Designing a minibinder for a strand of a Pseudomonas prophage protein

An exposed beta strand poses a particular chemical problem. Its backbone offers hydrogen bonds, but water already satisfies them, so a binder has to replace that water with well-aligned partners while also fitting around the neighboring side chains. Here the strand belongs to the Mu-like prophage FluMu N-terminal domain-containing protein from Pseudomonas, and the binder is an 80-residue miniprotein. All structures and binding outcomes described here are computed predictions, not measurements.

Target sequence: MAKPIKGDSAEQSAPPVVAQVKYRDTVYRTRTLILQGGRALPVKAFTVAVNQDDEQALAYLAAHPDLELIQE

Starting binder: GPNDSAREMRLVLRAFVISKRRVARVYGVNLNSPYVEVAGEYDSVTRILILRMKVGGRERYVAVFDLNTRLLTVRRLPPQ

The binder's first strand lies alongside the target's, with Val38, Gly40 and Tyr42 making backbone hydrogen bonds to target Gln36, Ile34 and Thr32, respectively. Between them, Ala39 rests against target Tyr60, and Glu41 forms a salt bridge with target Arg31 while sitting near the like-charged target Asp66. From the binder's first helix, Met9 reaches target Thr32, and Leu13 and Phe16 cover target Ile34. Each variant is compared with the parent sequence, meaning the best design so far.

The binder is first altered by A39T, which tightens its predicted grip. Where alanine touches only target Tyr60, threonine also reaches target Leu35. Its branched side chain suits a beta strand and probably fills this space better. A39T joins the parent sequence.

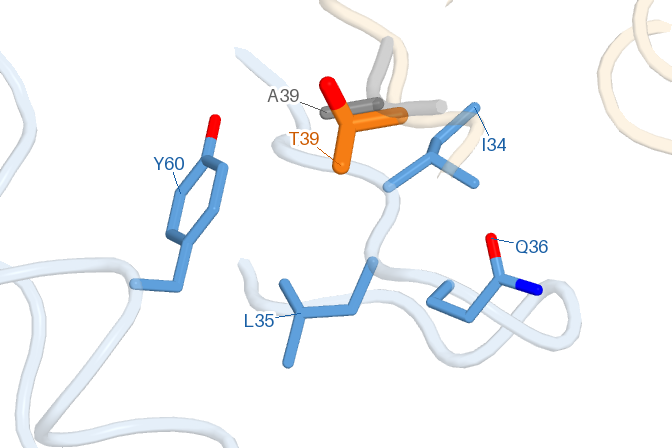
A39T beside target Leu35 and Tyr60, with the old side chain in gray, the new one in orange and target residues in blue. Only one of the repeated predictions is pictured each time, with dashes for its possible hydrogen bonds; the text follows the consensus of the predictions, so the two can differ.

With F16Y+G40A, predicted binding weakens. Binder Tyr16 adds a contact with target Gly38, and Ala40 keeps its backbone bond while setting a methyl group against target Ile34. Binder Leu13, however, loses touch with that isoleucine. The methyl may be crowding the helix away, though the two substitutions cannot be separated here.

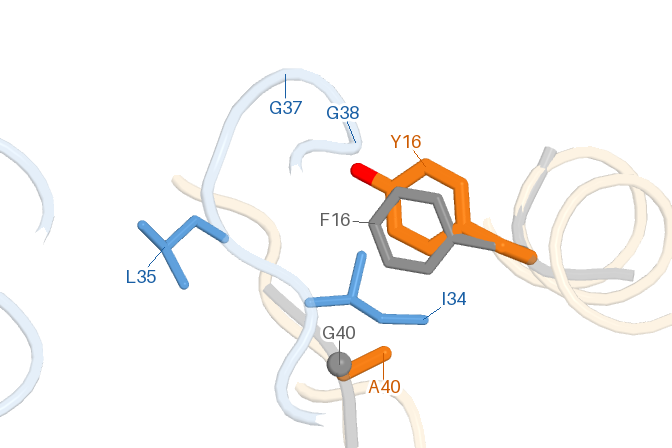
F16Y+G40A with target Ile34, Leu35, Gly37 and Gly38.

The V36P+E37Q+L49F variant is likely to bind far less avidly than the parent sequence. The backbone of binder Pro36 gains a hydrogen bond to target Gln36, but Gln37 only grazes that residue, where glutamate lay against it. On the binder's second strand, Phe49 is as peripheral to target Ile34 as leucine was, and binder Leu13 loses its contact there. Proline may distort the pairing strand.

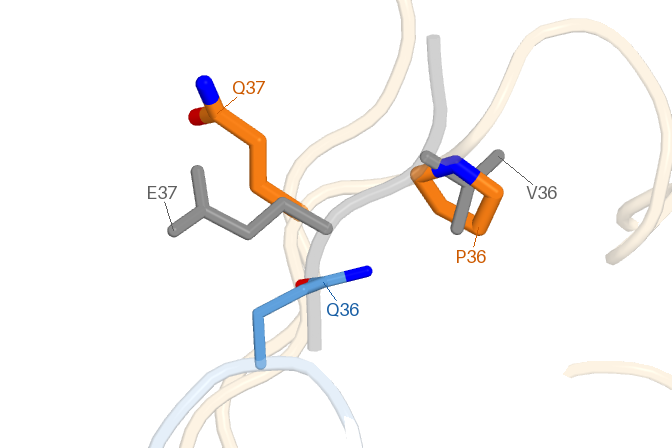
V36P and E37Q next to target Gln36.

Altering the binder by F16V+Y42D greatly loosens its predicted grip, and no reliable bound arrangement emerges. In the parent sequence, these aromatic rings cover target Ile34 and Thr32, so losing both plausibly removes too much packing surface.

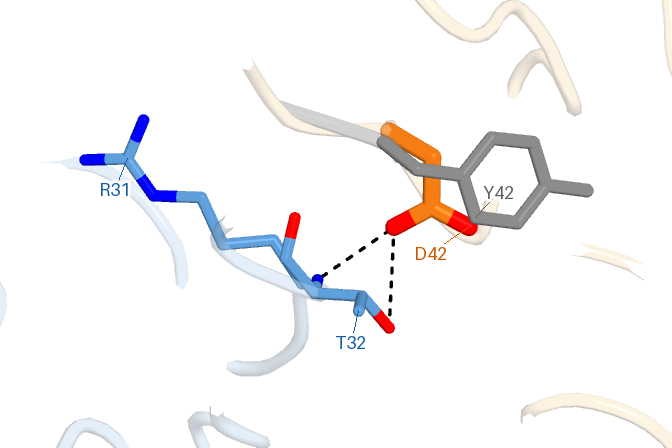
Y42D with target Arg31 and Thr32.

With E41D, modelled binding weakens. Aspartate preserves the salt bridge to target Arg31 but loses a hydrogen bond to target His64, which binder Glu41 has made since A39T. The charge is unchanged, so shorter reach is a likely cause, perhaps together with aspartate's poorer fit to strands.

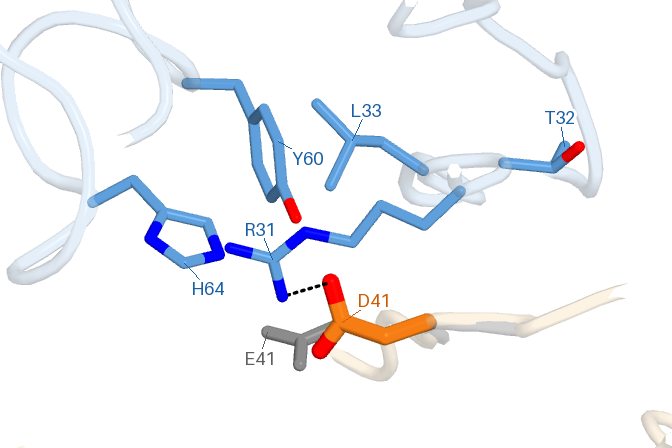
E41D among target Arg31, Leu33, Tyr60 and His64.

The G40Y variant is expected to bind much less avidly than the parent sequence, and it finds no convincing position on the target. Binder Gly40 pairs with the backbone of target Ile34, close to where the helix packs. There is probably no room for a ring.

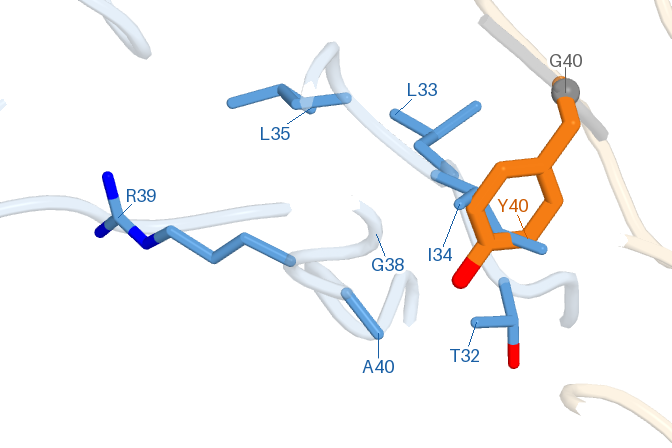
G40Y overlaid on the parent's pose, with target Thr32, Ile34, Gly38 and Ala40.

The binder is next altered by F16V+V38L, and its computed grip is much looser. The complex is too uncertain to read contacts from. Shrinking binder Phe16 may uncover target Ile34, while leucine may sit poorly where binder Val38 bonds through its backbone to target Gln36.

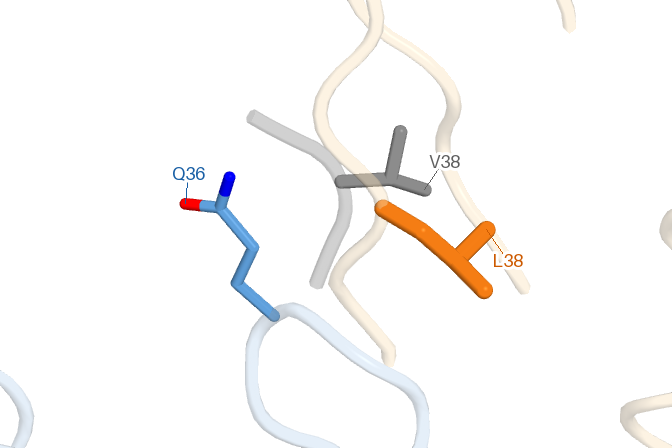
V38L beside target Gln36.

With M9V+G40A, predicted binding weakens sharply. Binder Val9 fails to reach target Thr32 as the longer methionine does. Ala40 again touches target Ile34 while binder Leu13 loses it, a repeat suggesting that even a methyl at position 40 disturbs the helix's packing.

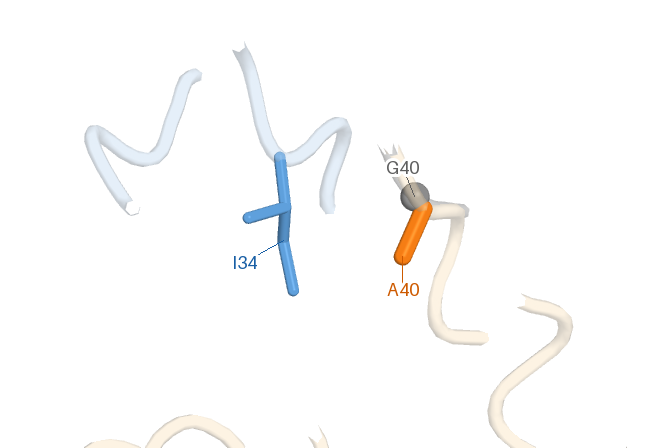
G40A beside target Ile34.

The Y42P variant is likely to bind far less avidly than the parent sequence, with no dependable docked structure. Proline lacks both the amide hydrogen used in strand pairing and the aromatic ring, so it probably undermines both ways in which binder Tyr42 holds target Thr32.

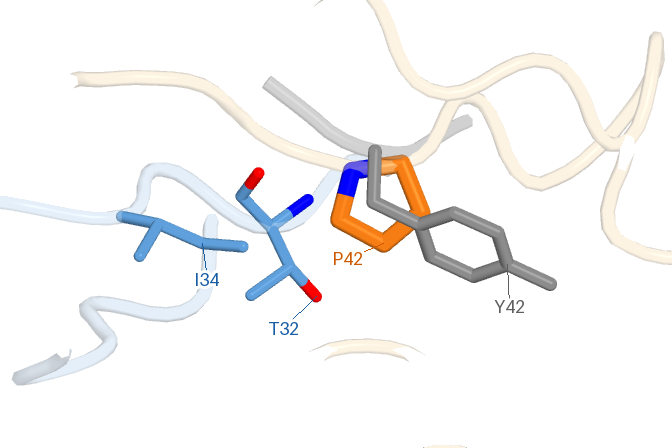
Y42P superimposed on the parent's pose, with target Thr32 and Ile34.

Changing the binder by M9T+G40F+D43L loosens its predicted grip severely and leaves its placement unresolved. The original residues meet target Thr32, Ile34 and Tyr28, respectively. Any of the substitutions could contribute, but G40Y suggests that a ring at position 40 is trouble enough.

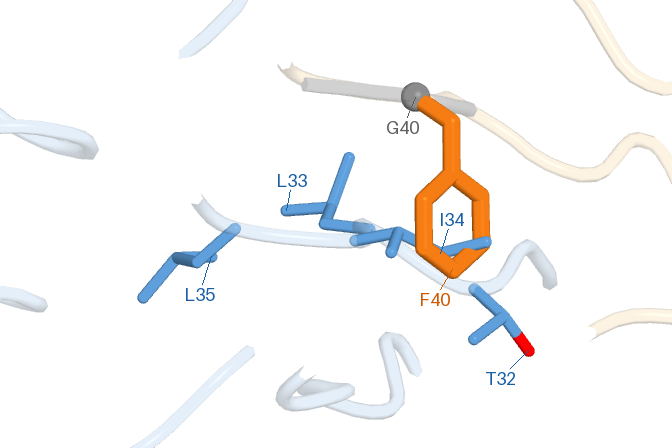
G40F overlaid on the parent's pose, with target Thr32 through Leu35.

With E37Y+L49F, computed binding weakens. Binder Tyr37 lies against target Gln36 just as glutamate does, and position 49 still only brushes target Ile34. The contacts do not explain the decline.

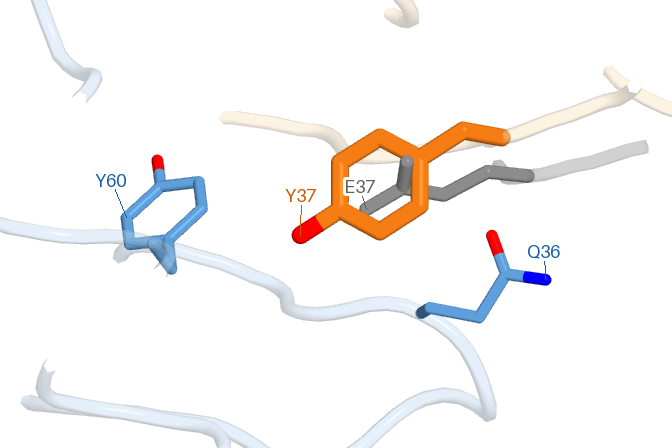
E37Y with target Gln36 and Tyr60.

The F16Y+V38A variant is predicted to bind more avidly than the parent sequence. Binder Tyr16 stays on target Ile34, adds contact with target Gly38 and hydrogen bonds to the backbone of target Gly37. Binder Ala38 keeps its backbone bond to target Gln36, and Leu13 now reaches target Gly38 too. Tyr16 lacked its hydrogen bond when paired with G40A, so small residues at binder positions 38 and 40 may let it settle into place. Both substitutions are carried forward.

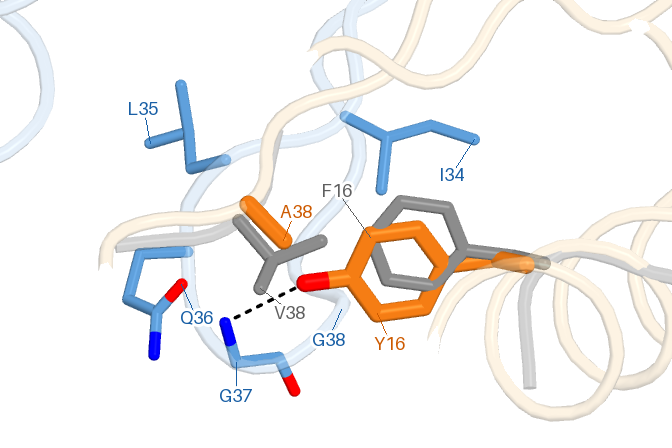
F16Y+V38A with target Ile34 through Gly38.

The binder is altered by Y42N, which greatly loosens its modelled grip. Asparagine retains the backbone bond with target Thr32 but gives up the side-chain packing. Binder Leu13 also loses target Gly38, although Met9 picks up target Ala40. Backbone pairing alone appears insufficient at this position.

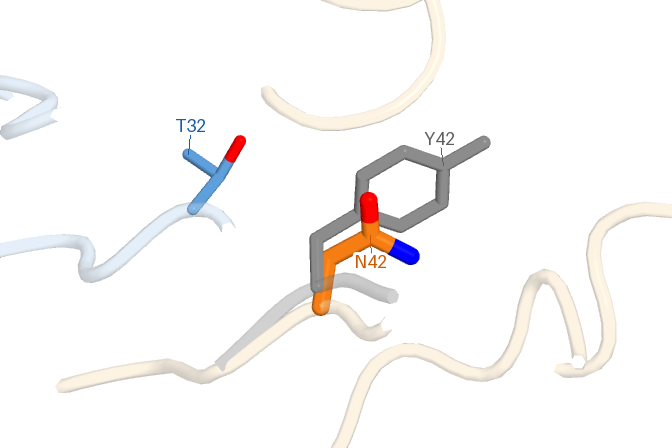
Y42N next to target Thr32.

With L11T+A38F, predicted binding weakens greatly. Binder position 11 has no lasting target contact before or after, and Phe38 keeps the backbone bond to target Gln36. The losses lie elsewhere: binder Tyr16 no longer bonds to target Gly37, Leu13 leaves target Gly38, and Tyr42 stops packing against target Thr32. The bulky ring plausibly shifts the helix.

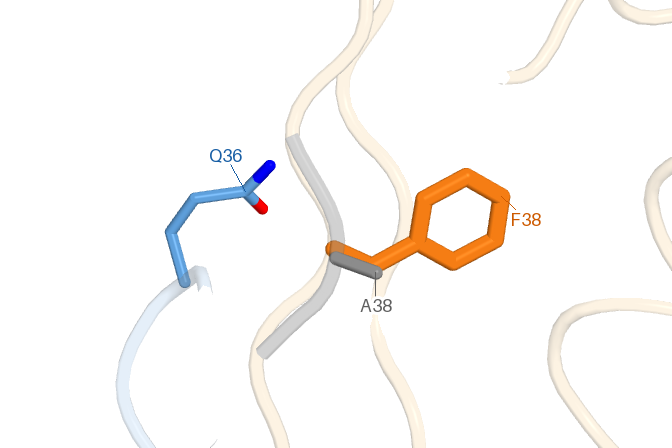
A38F beside target Gln36.

The L11K+E41S+S44P variant is expected to bind more avidly than the parent sequence. Binder Ser41 hydrogen bonds to target Arg31, replacing glutamate's salt bridge and giving up its bond to target His64. In the following loop, Pro44 rests against target Thr30, which serine only skimmed, while binder Lys11 makes no steady contact. Proline may stiffen the loop, and removing a negative charge may ease repulsion from target Asp66, but neither effect is isolated. All three substitutions enter the parent sequence.

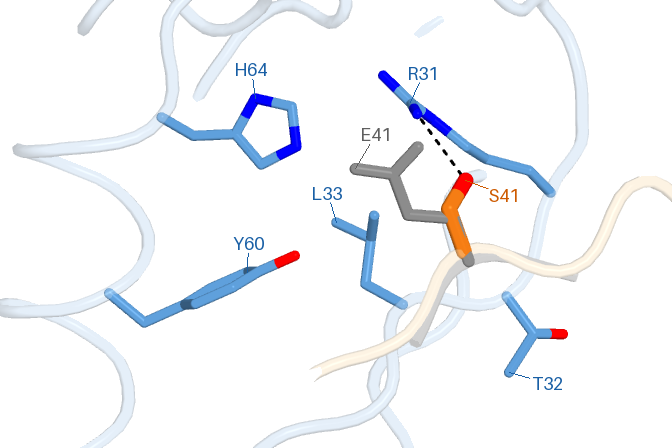
E41S among target Arg31, Leu33, Tyr60 and His64.

Altering the binder by V36S+A38L loosens its predicted grip. Binder position 36 remains at the fringe of target Gln36, and Leu38 keeps the backbone bond to it. However, binder Leu13 loses target Ile34, and Ser41 loses its bond to target Arg31. This again suggests that bulk at position 38 unsettles the interface.

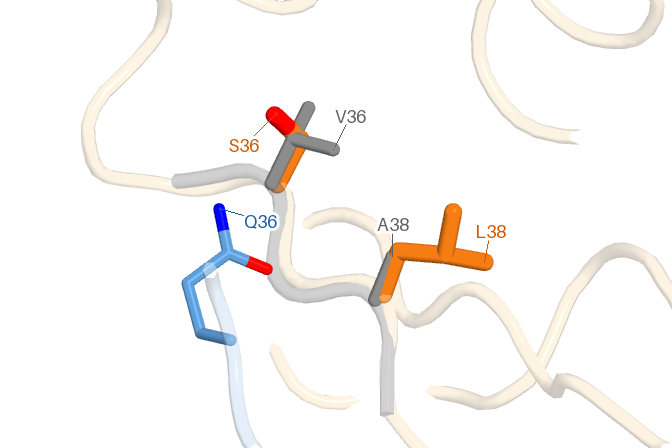
V36S+A38L with target Gln36.

The best design therefore carries L11K+F16Y+V38A+A39T+E41S+S44P, and it is predicted to bind far better than the starting binder, through a confidently modelled interface.

Final binder: GPNDSAREMRKVLRAYVISKRRVARVYGVNLNSPYVEATGSYDPVTRILILRMKVGGRERYVAVFDLNTRLLTVRRLPPQ

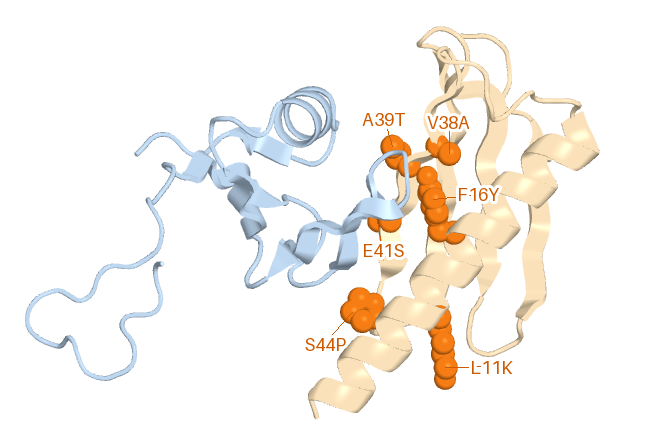
The whole final complex, with the target in pale blue, the binder in pale orange and side chains that differ from the start as orange spheres.

For this target, the predictions favor a binder strand whose backbone at positions 38, 40 and 42 bonds to target Gln36, Ile34 and Thr32, with a helix packed closely alongside. That strand does best with a small residue at 38, glycine at 40, tyrosine at 42 to cover target Thr32, and threonine at 39 to meet target Leu35 and Tyr60. Binder position 41 supplies a polar partner for target Arg31, and serine there is favored in combination with Pro44 and Lys11. On the helix, the preferred set is a long Met9 against target Thr32, Leu13 over target Ile34 and Gly38, and an aromatic ring at 16, especially a tyrosine that, accompanied by binder Ala38, reaches the backbone of target Gly37.

The predictions disfavor a ring at binder position 40, aspartate at 41, and proline or asparagine at 42. Judging from combined substitutions, they also disfavor alanine at 40, bulk at 38 and shorter side chains at 9 or 16. Across these models, a new contact seems to help only when the existing strand pairing and helix packing survive it.